Fitting a nanobody to a mycobacterial tail terminator

Greasy side chains, exposed backbone and acidic groups share one surface on this target, the tail terminator from Mycobacterium. A binder must cover the oily parts without burying polar groups unpartnered. No binding has been measured; every structure and outcome here is a computed prediction.

Target: MTIPILGTPSAYRLTRNYFLAECPARGWPTNFEQRVPDPLPSGRRFWTCELLNTVKPLRFTSSQLLQLRYYDPNGARAEQIAFDAWELWQVMPSFGLVQDVEHAGGPTSQKDPDYPDLERYVITAWVTVVNTNPVITP

Starting nanobody: EVQLVESGGGLVQTGGSLRLSCTASGSGIDLGAMGWYRQVPGTQYELVAGIGINGFALYEDSVKGRFTISRDNAKNTLYLQMNSLKPEDTGMYYCAGFNKRTRTDSWGQGTQVTVSS

Modelled complex:
């Protein structure tokens, strides 16, 4: 019998899909990738999100530490959107796979030295998910 | 600190049923995922069933359809209903829970389940 490979859902992709579904109605940018886009999008407003750490509580779940970043040339708008984004993120729907979104840091202003003309706000959270393939669980 | 205490184990004949309970006690209880694990003599620990904070449940293939995991978050209690028991289900059953405050797993002391022919 071949040992099945456990299917760990990507908290990054779940978070990205959630934000992209919500962003248009709020007038928020829809550029949302792991790295700063090259070239920068028109208006120079965009998101990045990076996986910082993963732990596996009780082996059948995965808790993934994500850093969500919002870039905007306008500081007041950047601050408001960052606080609203945290409110949105913490209520990400629990459709079985997403068990919890736990605050770990932010929103805080943290300039990106490679983009001195942009403001950047950073939010960090643990997103806990259950493995998607019950057949793979031990 | 959170302590997990199992109960409900015992001796039962093949085809019988048992219900295991696991109650968390301590200050500041904040448990995420929980699960039942078992160890049979000469083997590694194995996950029997797991359950997320929102009730999403997973089962080992050999117990699907026979065992049901559930939790009562208000009582900080985890359950395992075990039906159609087989001698192969004999082992020490452990309750485990993810302690969100310490971000570590907590384990009970175990309860013995013995299934006779």
């Amino acid at each position: 019998m071949t040992i099945p490979i456990l299917g760990t859902p990507s908290a990054y992709r779940l978070t990205r899909n959630y934000f992209l579904a919500e962003c248009p109605a709020r007038g928020w940018p829809t550029n949302f990738e792991q790295r700063v886009p090259d070239p920068l999008p028109s208006g120079r407003r965009f998101w990045t999100c990076e996986l910082l750490n993963t732990v596996k509580p009780l082996r059948f779940t995965s808790s993934q530490l994500l850093q969500l970043r919002y870039y905007d040339p306008n500081g007041a708008r950047a601050e408001q959107i960052a606080f609203d984004a945290w409110e949105l993120w913490q209520v990400m729907p629990s459709f079985g796979l997403v068990q919890d979104v736990e605050h770990a840091g932010g929103p805080t202003s943290q300039k990106d030295p490679d983009y001195p003309d942009l403001e950047r706000y950073v939010i960090t959270a643990w997103v806990t998910v259950v493995n998607t393939n019950p057949v793979i669980t031990p | 600190e959170v302590q997990l205490v199992e109960s409900g184990g015992g001796l039962v004949q093949t085809g019988g049923s048992l219900r295991l309970s696991c109650t968390a006690s301590g200050s500041g209880i904040d448990l995420g995922a929980m699960g039942w694990y078992r160890q049979v003599p000469g083997t590694q620990y194995e996950l029997v069933a797991g359950i997320g904070i929102n009730g999403f449940a997973l089962y080992e293939d050999s117990v699907k359809g026979r065992f049901t995991i559930s939790r009562d978050n208000a009582k900080n209690t985890l359950y395992l209903q075990m039906n159609s028991l087989k001698p192969e289900d004999t082992g020490m059953y452990y309750c485990a829970g993810f302690n969100k405050r310490t971000r570590t797993d907590s384990w009970g002391q175990g309860t013995q389940v013995t299934v006779s022919s």

Numbering is sequential along each chain, not by an antibody scheme. Mutations are always in the binder, and target residues are labelled as such. Each round mutates the reference, the best design so far, and is compared with it.

Round 1. Q: Is predicted binding enhanced by N54->Y in CDR2 with K100->N in CDR3? A: No, greatly diminished. N54 hydrogen-bonds to target Q99, and K100 forms a salt bridge with target D100 while packing on target E102. The variant has no reliable pose. Losing a positive charge beside two acids is a plausible cause, though the tyrosine may contribute.

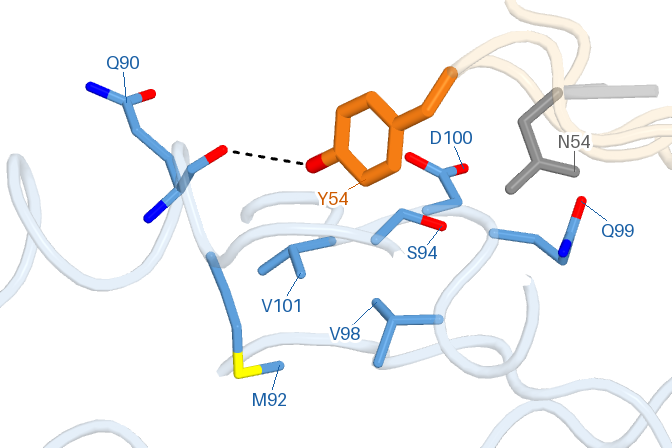
N54->Y near target Q99 and D100, with the old side chain gray, the new one orange and target residues blue. These views use one predicted model apiece and draw its polar contacts as dashes; some don't hold up in repeat predictions, and the text doesn't count them.

Round 2. Q: What happens with M34->Y in CDR1 and I51->F in CDR2? A: Predicted binding falls sharply. Both original residues only graze target F60, and M34 also target L58, so lost contacts hardly explain why the docking becomes uncertain. These positions usually face a nanobody's core, where aromatic rings may disturb the loops.

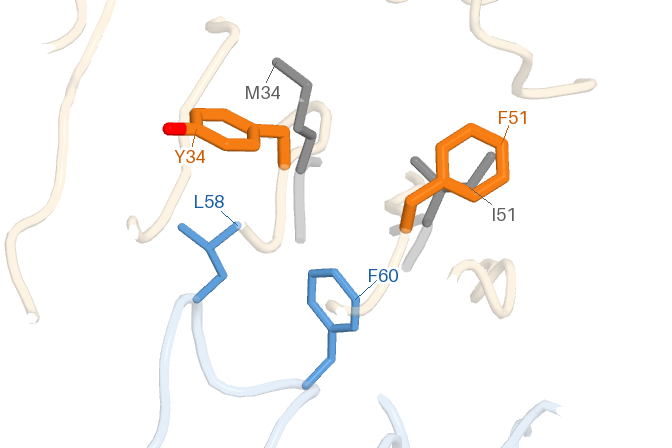
M34->Y and I51->F, laid onto the earlier pose, with target L58 and F60.

Round 3. Q: Suppose I51->L and the CDR3 mutation D105->M are introduced. What follows? A: Binding is expected to weaken greatly. I51 contributes little directly, but D105 packs on target L58 and hydrogen-bonds to its backbone. Methionine cannot replace that carboxylate, which may be why no dependable pose emerges.

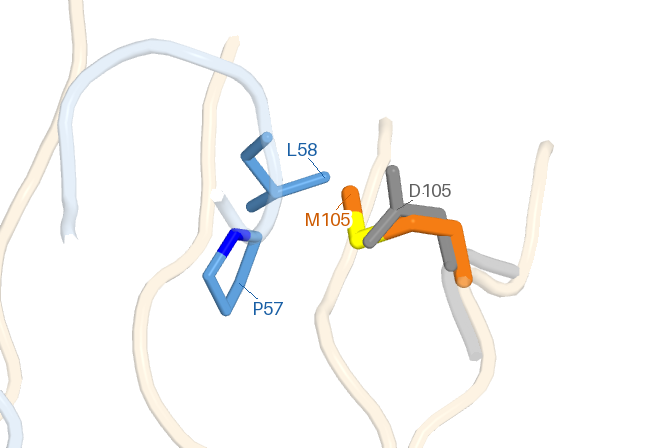
D105->M, laid onto the earlier pose, with target P57 and L58.

Round 4. Q: Are G97->K and D105->Q, both in CDR3, good or bad news? A: Bad news for predicted binding. Position 97 only brushes target L58 either way. Q105 packs on target P57 and L58 but lacks the backbone hydrogen bond. The pose shifts, and the binder's framework Y37 loses its own bond to that backbone, suggesting that packing is a poor substitute here.

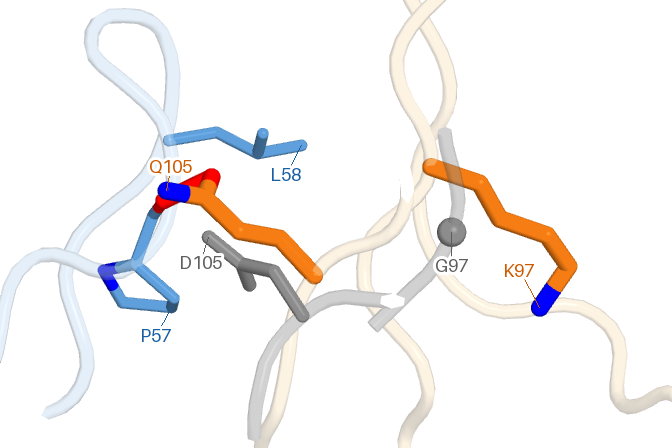
D105->Q and G97->K beside target P57 and L58.

Round 5. Q: Do A33->V in CDR1 and G97->V bring stronger binding? A: Yes, stronger binding is predicted. A33 packs only on target F60, whereas V33 also reaches target P57, L58 and T61. V97 remains marginal, but the binder's A96 now packs on target L58. Fuller coverage of this nonpolar patch probably helps, though the credit cannot be divided. Both mutations enter the reference.

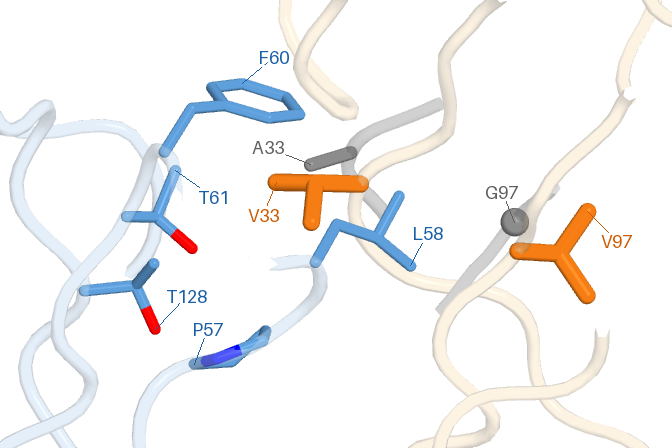
A33->V and G97->V with target P57, L58, F60 and T61.

Round 6. Q: Is predicted binding enhanced by G50->L and N54->S in CDR2? A: No, diminished. G50 skims target F60, while L50 packs on target V130. N54, which in this reference hydrogen-bonds to target S94, becomes a serine with no lasting contact, perhaps because it is too short. The binder's A96 also loses its packing on target L58.

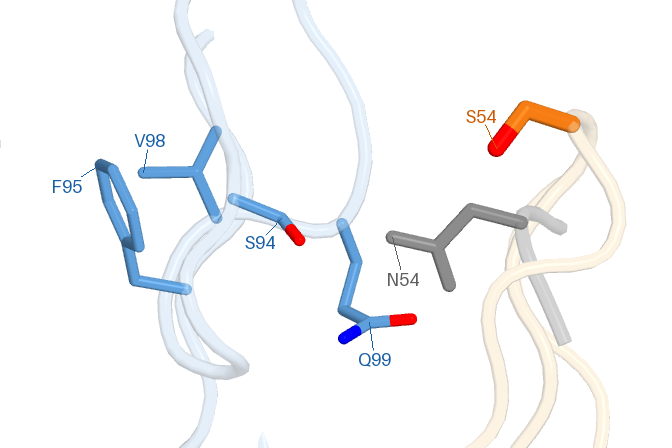
N54->S near target S94, V98 and Q99.

Round 7. Q: What happens with G50->W, N54->S and, in CDR3, R103->Y? A: Predicted binding drops steeply. R103 forms a salt bridge with target E102 and lies against target W126, but tyrosine has no charge to offer. Serine again replaces a hydrogen-bonding asparagine, and tryptophan may crowd the space near target F60. Without a trustworthy pose, these causes remain guesses.

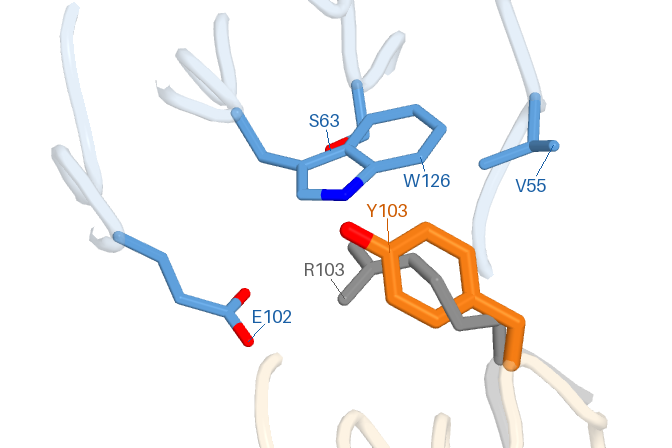
R103->Y, laid onto the earlier pose, with target E102 and W126.

Round 8. Q: Suppose R103->V and D105->F are made together. What follows? A: Binding would probably be much weaker. Two hydrophobic side chains replace the groups that bond to target E102 and the backbone of target L58. The complex cannot be placed with confidence, consistent with CDR3 needing these polar anchors.

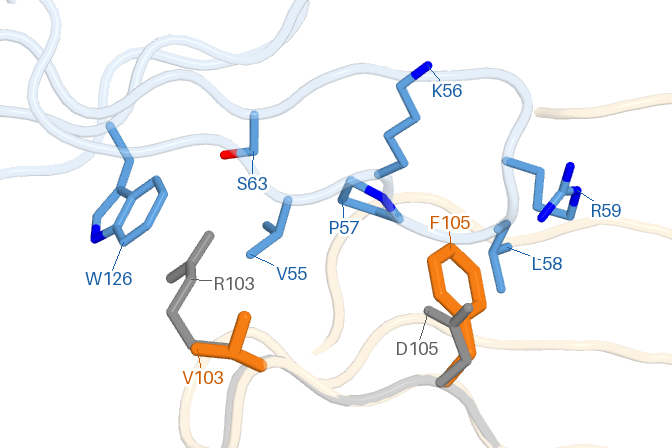
D105->F and R103->V, laid onto the earlier pose, with target P57, L58 and W126.

Round 9. Q: What do V33->S and D105->P mean for the binder? A: Bad news for predicted binding. S33 keeps target F60 and T61 but gives up target P57 and L58. P105 packs on target P57 without the aspartate's backbone bond, and the binder's A96 leaves target L58. The binder's N54 gains a hydrogen bond to target Q99, apparently too little to compensate.

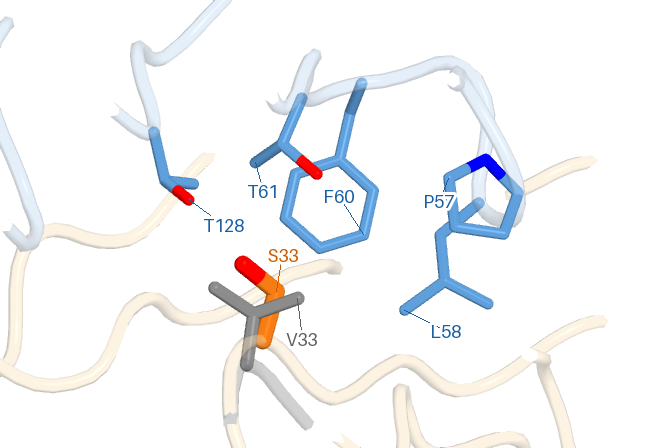
V33->S with target P57, L58, F60 and T61.

Round 10. Q: Do V33->L and the CDR2 mutation F56->G strengthen binding? A: No, predicted binding weakens greatly. F56 packs on target Q99 and V130, while glycine holds no steady contact. The binder docks differently, with L33 on those two residues instead of valine's patch around target L58. Leucine may fit that patch poorly, or the missing ring may permit the move.

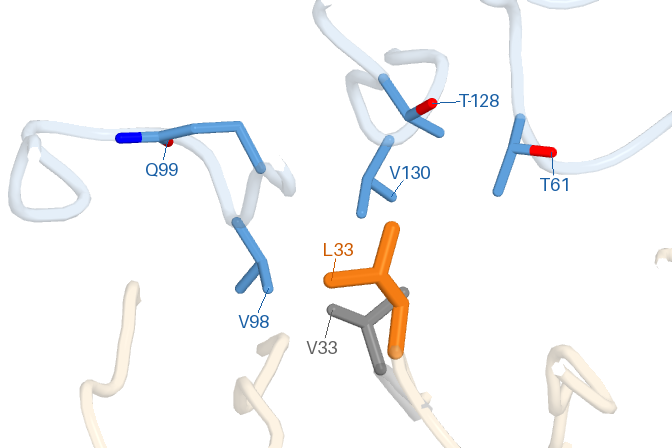
V33->L with target Q99 and V130, the old binder laid onto the new pose.

Round 11. Q: Is predicted binding enhanced by G52->D in CDR2 with R103->K? A: No, diminished. K103 keeps the salt bridge to target E102 but not the packing on target W126, which may suit arginine's flat guanidinium better. The pose also changes, and position 52 grazes target P93 and S94 instead of Q99, so the aspartate could equally be responsible.

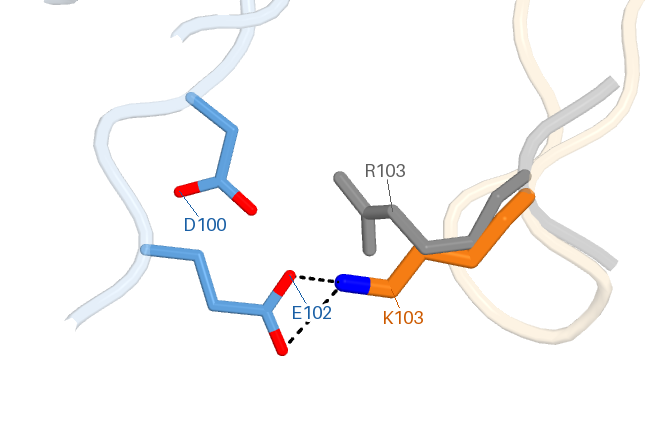
R103->K with target D100 and E102, the old binder laid onto the new pose.

Round 12. Q: What happens with F98->Y and D105->V in CDR3? A: Predicted binding decreases greatly, and no convincing pose remains. F98 packs on target P57, and tyrosine adds a hydroxyl to that nonpolar contact. Valine cannot make the bond from D105 to the target L58 backbone, a likely cost though not an isolated one.

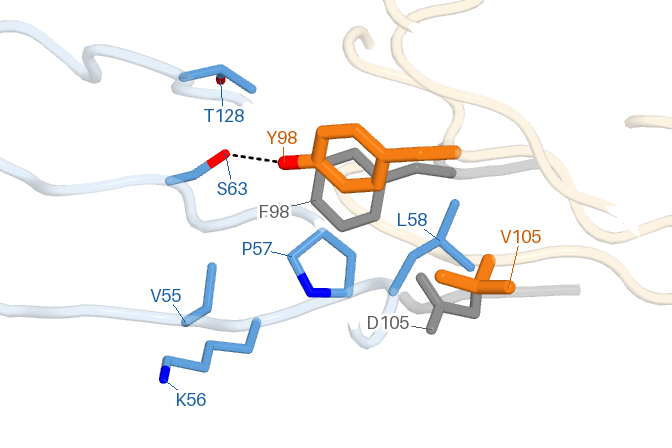
D105->V and F98->Y near target P57 and L58.

Round 13. Q: Suppose the binder carries F56->Q and R103->F. What follows? A: Binding would probably weaken. Q56 trades packing on target Q99 and V130 for glancing contacts. F103 packs on target V55 and W126 but cannot pair with target E102, and the binder's K100 switches its salt bridge from target D100 to E102. One positive charge seems insufficient for two acids.

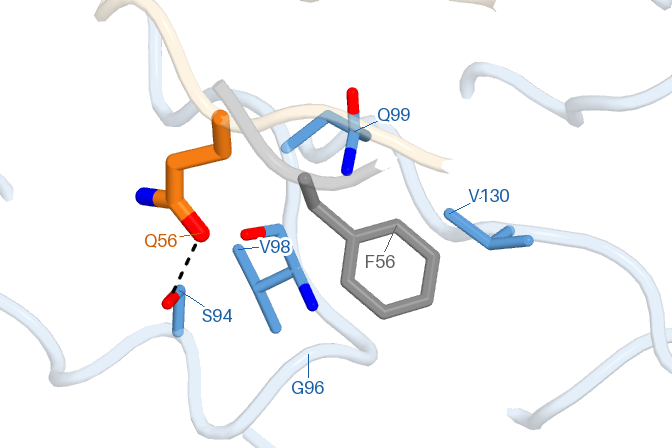
F56->Q near target S94, Q99 and V130.

Round 14. Q: Is R103->K with D105->M good or bad news? A: Very bad news for predicted binding. The docking is too uncertain to show contacts. Lysine retains the charge that faces target E102, while methionine cannot keep the bond to the target L58 backbone. D105->M also features in round 3, so suspicion leans toward it.

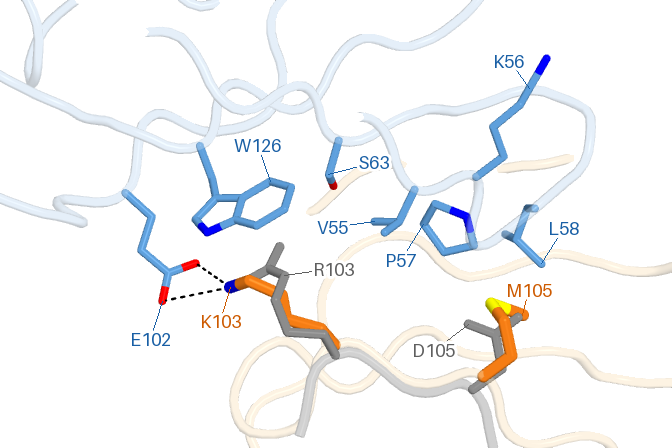
D105->M and R103->K with target L58, E102 and W126.

Round 15. Q: Do V33->W and F98->Y bring stronger binding? A: No, predicted binding weakens. In a different pose, W33 packs on target F60, L97, Q99 and V130, and its backbone bonds to target Q99. Y98 leaves target P57 for T61, Q99 and T128. Tryptophan may be too large for valine's niche, and the new contacts apparently do not repay the move.

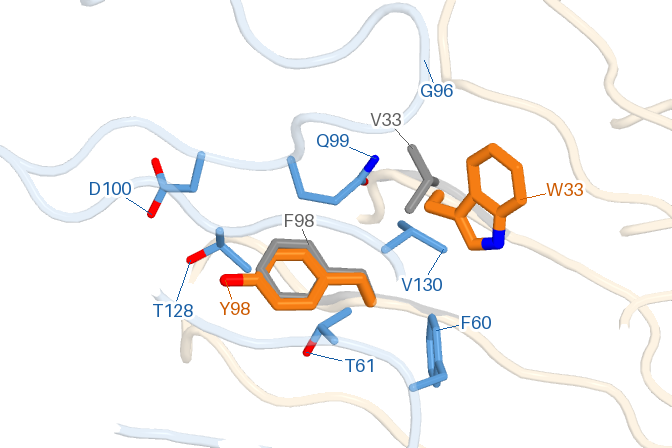
V33->W and F98->Y with target F60, Q99 and V130, the old binder laid onto the new pose.

Round 16. Q: Is predicted binding enhanced by M34->V with I53->P in CDR2? A: Yes, enhanced. Position 34 still only grazes target L58 and F60, and position 53 still packs on target D100. The gains lie elsewhere: the binder's V33 packs on target Q99, its N54 bonds to that residue's backbone, and its framework Q44 meets target T137. Proline may stiffen CDR2 helpfully, or valine may reseat CDR1. Both join the reference.

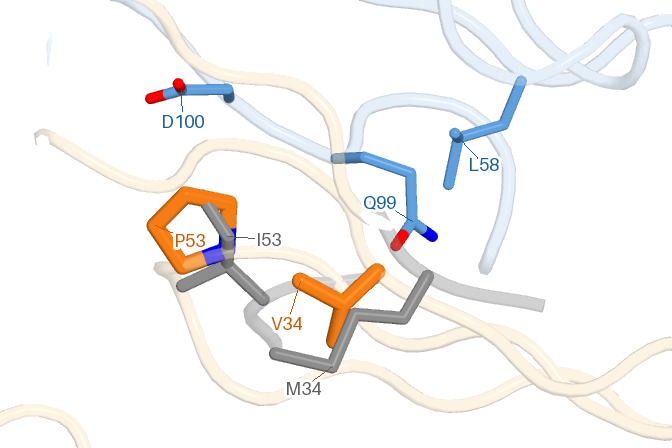
I53->P and M34->V with target L58, Q99 and D100.

Round 17. Q: What happens with N54->R, F56->V and K100->R? A: Predicted binding increases. N54 bonds to the backbone of target V98 and Q99, whereas the longer R54 reaches that of target M92. F56 packs on target S94 and makes a backbone bond to target Q99, while V56 simply packs on Q99. R100 preserves lysine's contacts with target D100 and E102. The binder's Q44 loses target T137, and its D30 approaches the like-charged target E102, so contacts do not fully explain the gain. All three mutations are kept.

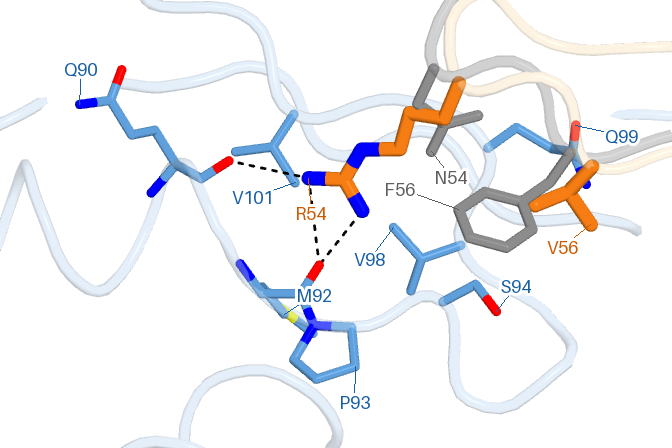
N54->R and F56->V near target M92, S94 and Q99.

The best design overall is that of round 17, carrying A33->V, M34->V, I53->P, N54->R, F56->V, G97->V and K100->R. Its interface is modelled with confidence, and its predicted binding is far better than that of the start.

Final nanobody: EVQLVESGGGLVQTGGSLRLSCTASGSGIDLGVVGWYRQVPGTQYELVAGIGPRGVALYEDSVKGRFTISRDNAKNTLYLQMNSLKPEDTGMYYCAVFNRRTRTDSWGQGTQVTVSS

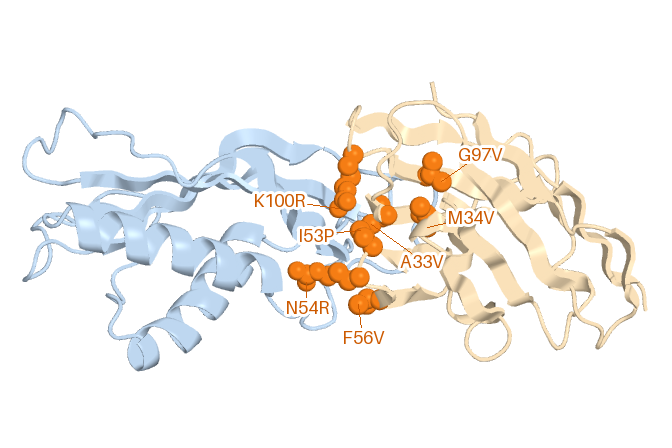
The final complex, target pale blue and binder pale orange, with side chains that differ from the start as orange spheres.

What does this target want? At the loop holding target P57, L58 and F60, the predictions favor close nonpolar packing from the binder's V33, L47, L58, A96 and F98, with Y37 and D105 hydrogen-bonding to the target L58 backbone. Opposite target D100 and E102, they favor positive charges at binder positions 100 and 103, with R103 also resting on target W126. Around target Q99, they favor a CDR2 with G52 bonding through its backbone, proline at 53, a side chain at 54 that can reach a hydrogen-bond partner, and a nonpolar one at 56.

The predictions argue against replacing D105 or R103, neutralizing position 100, exchanging V33 for serine or anything bulkier, enlarging G50, and placing aromatic rings at 34 and 51. Since no mutation is tested alone, each preference is an inference from combinations.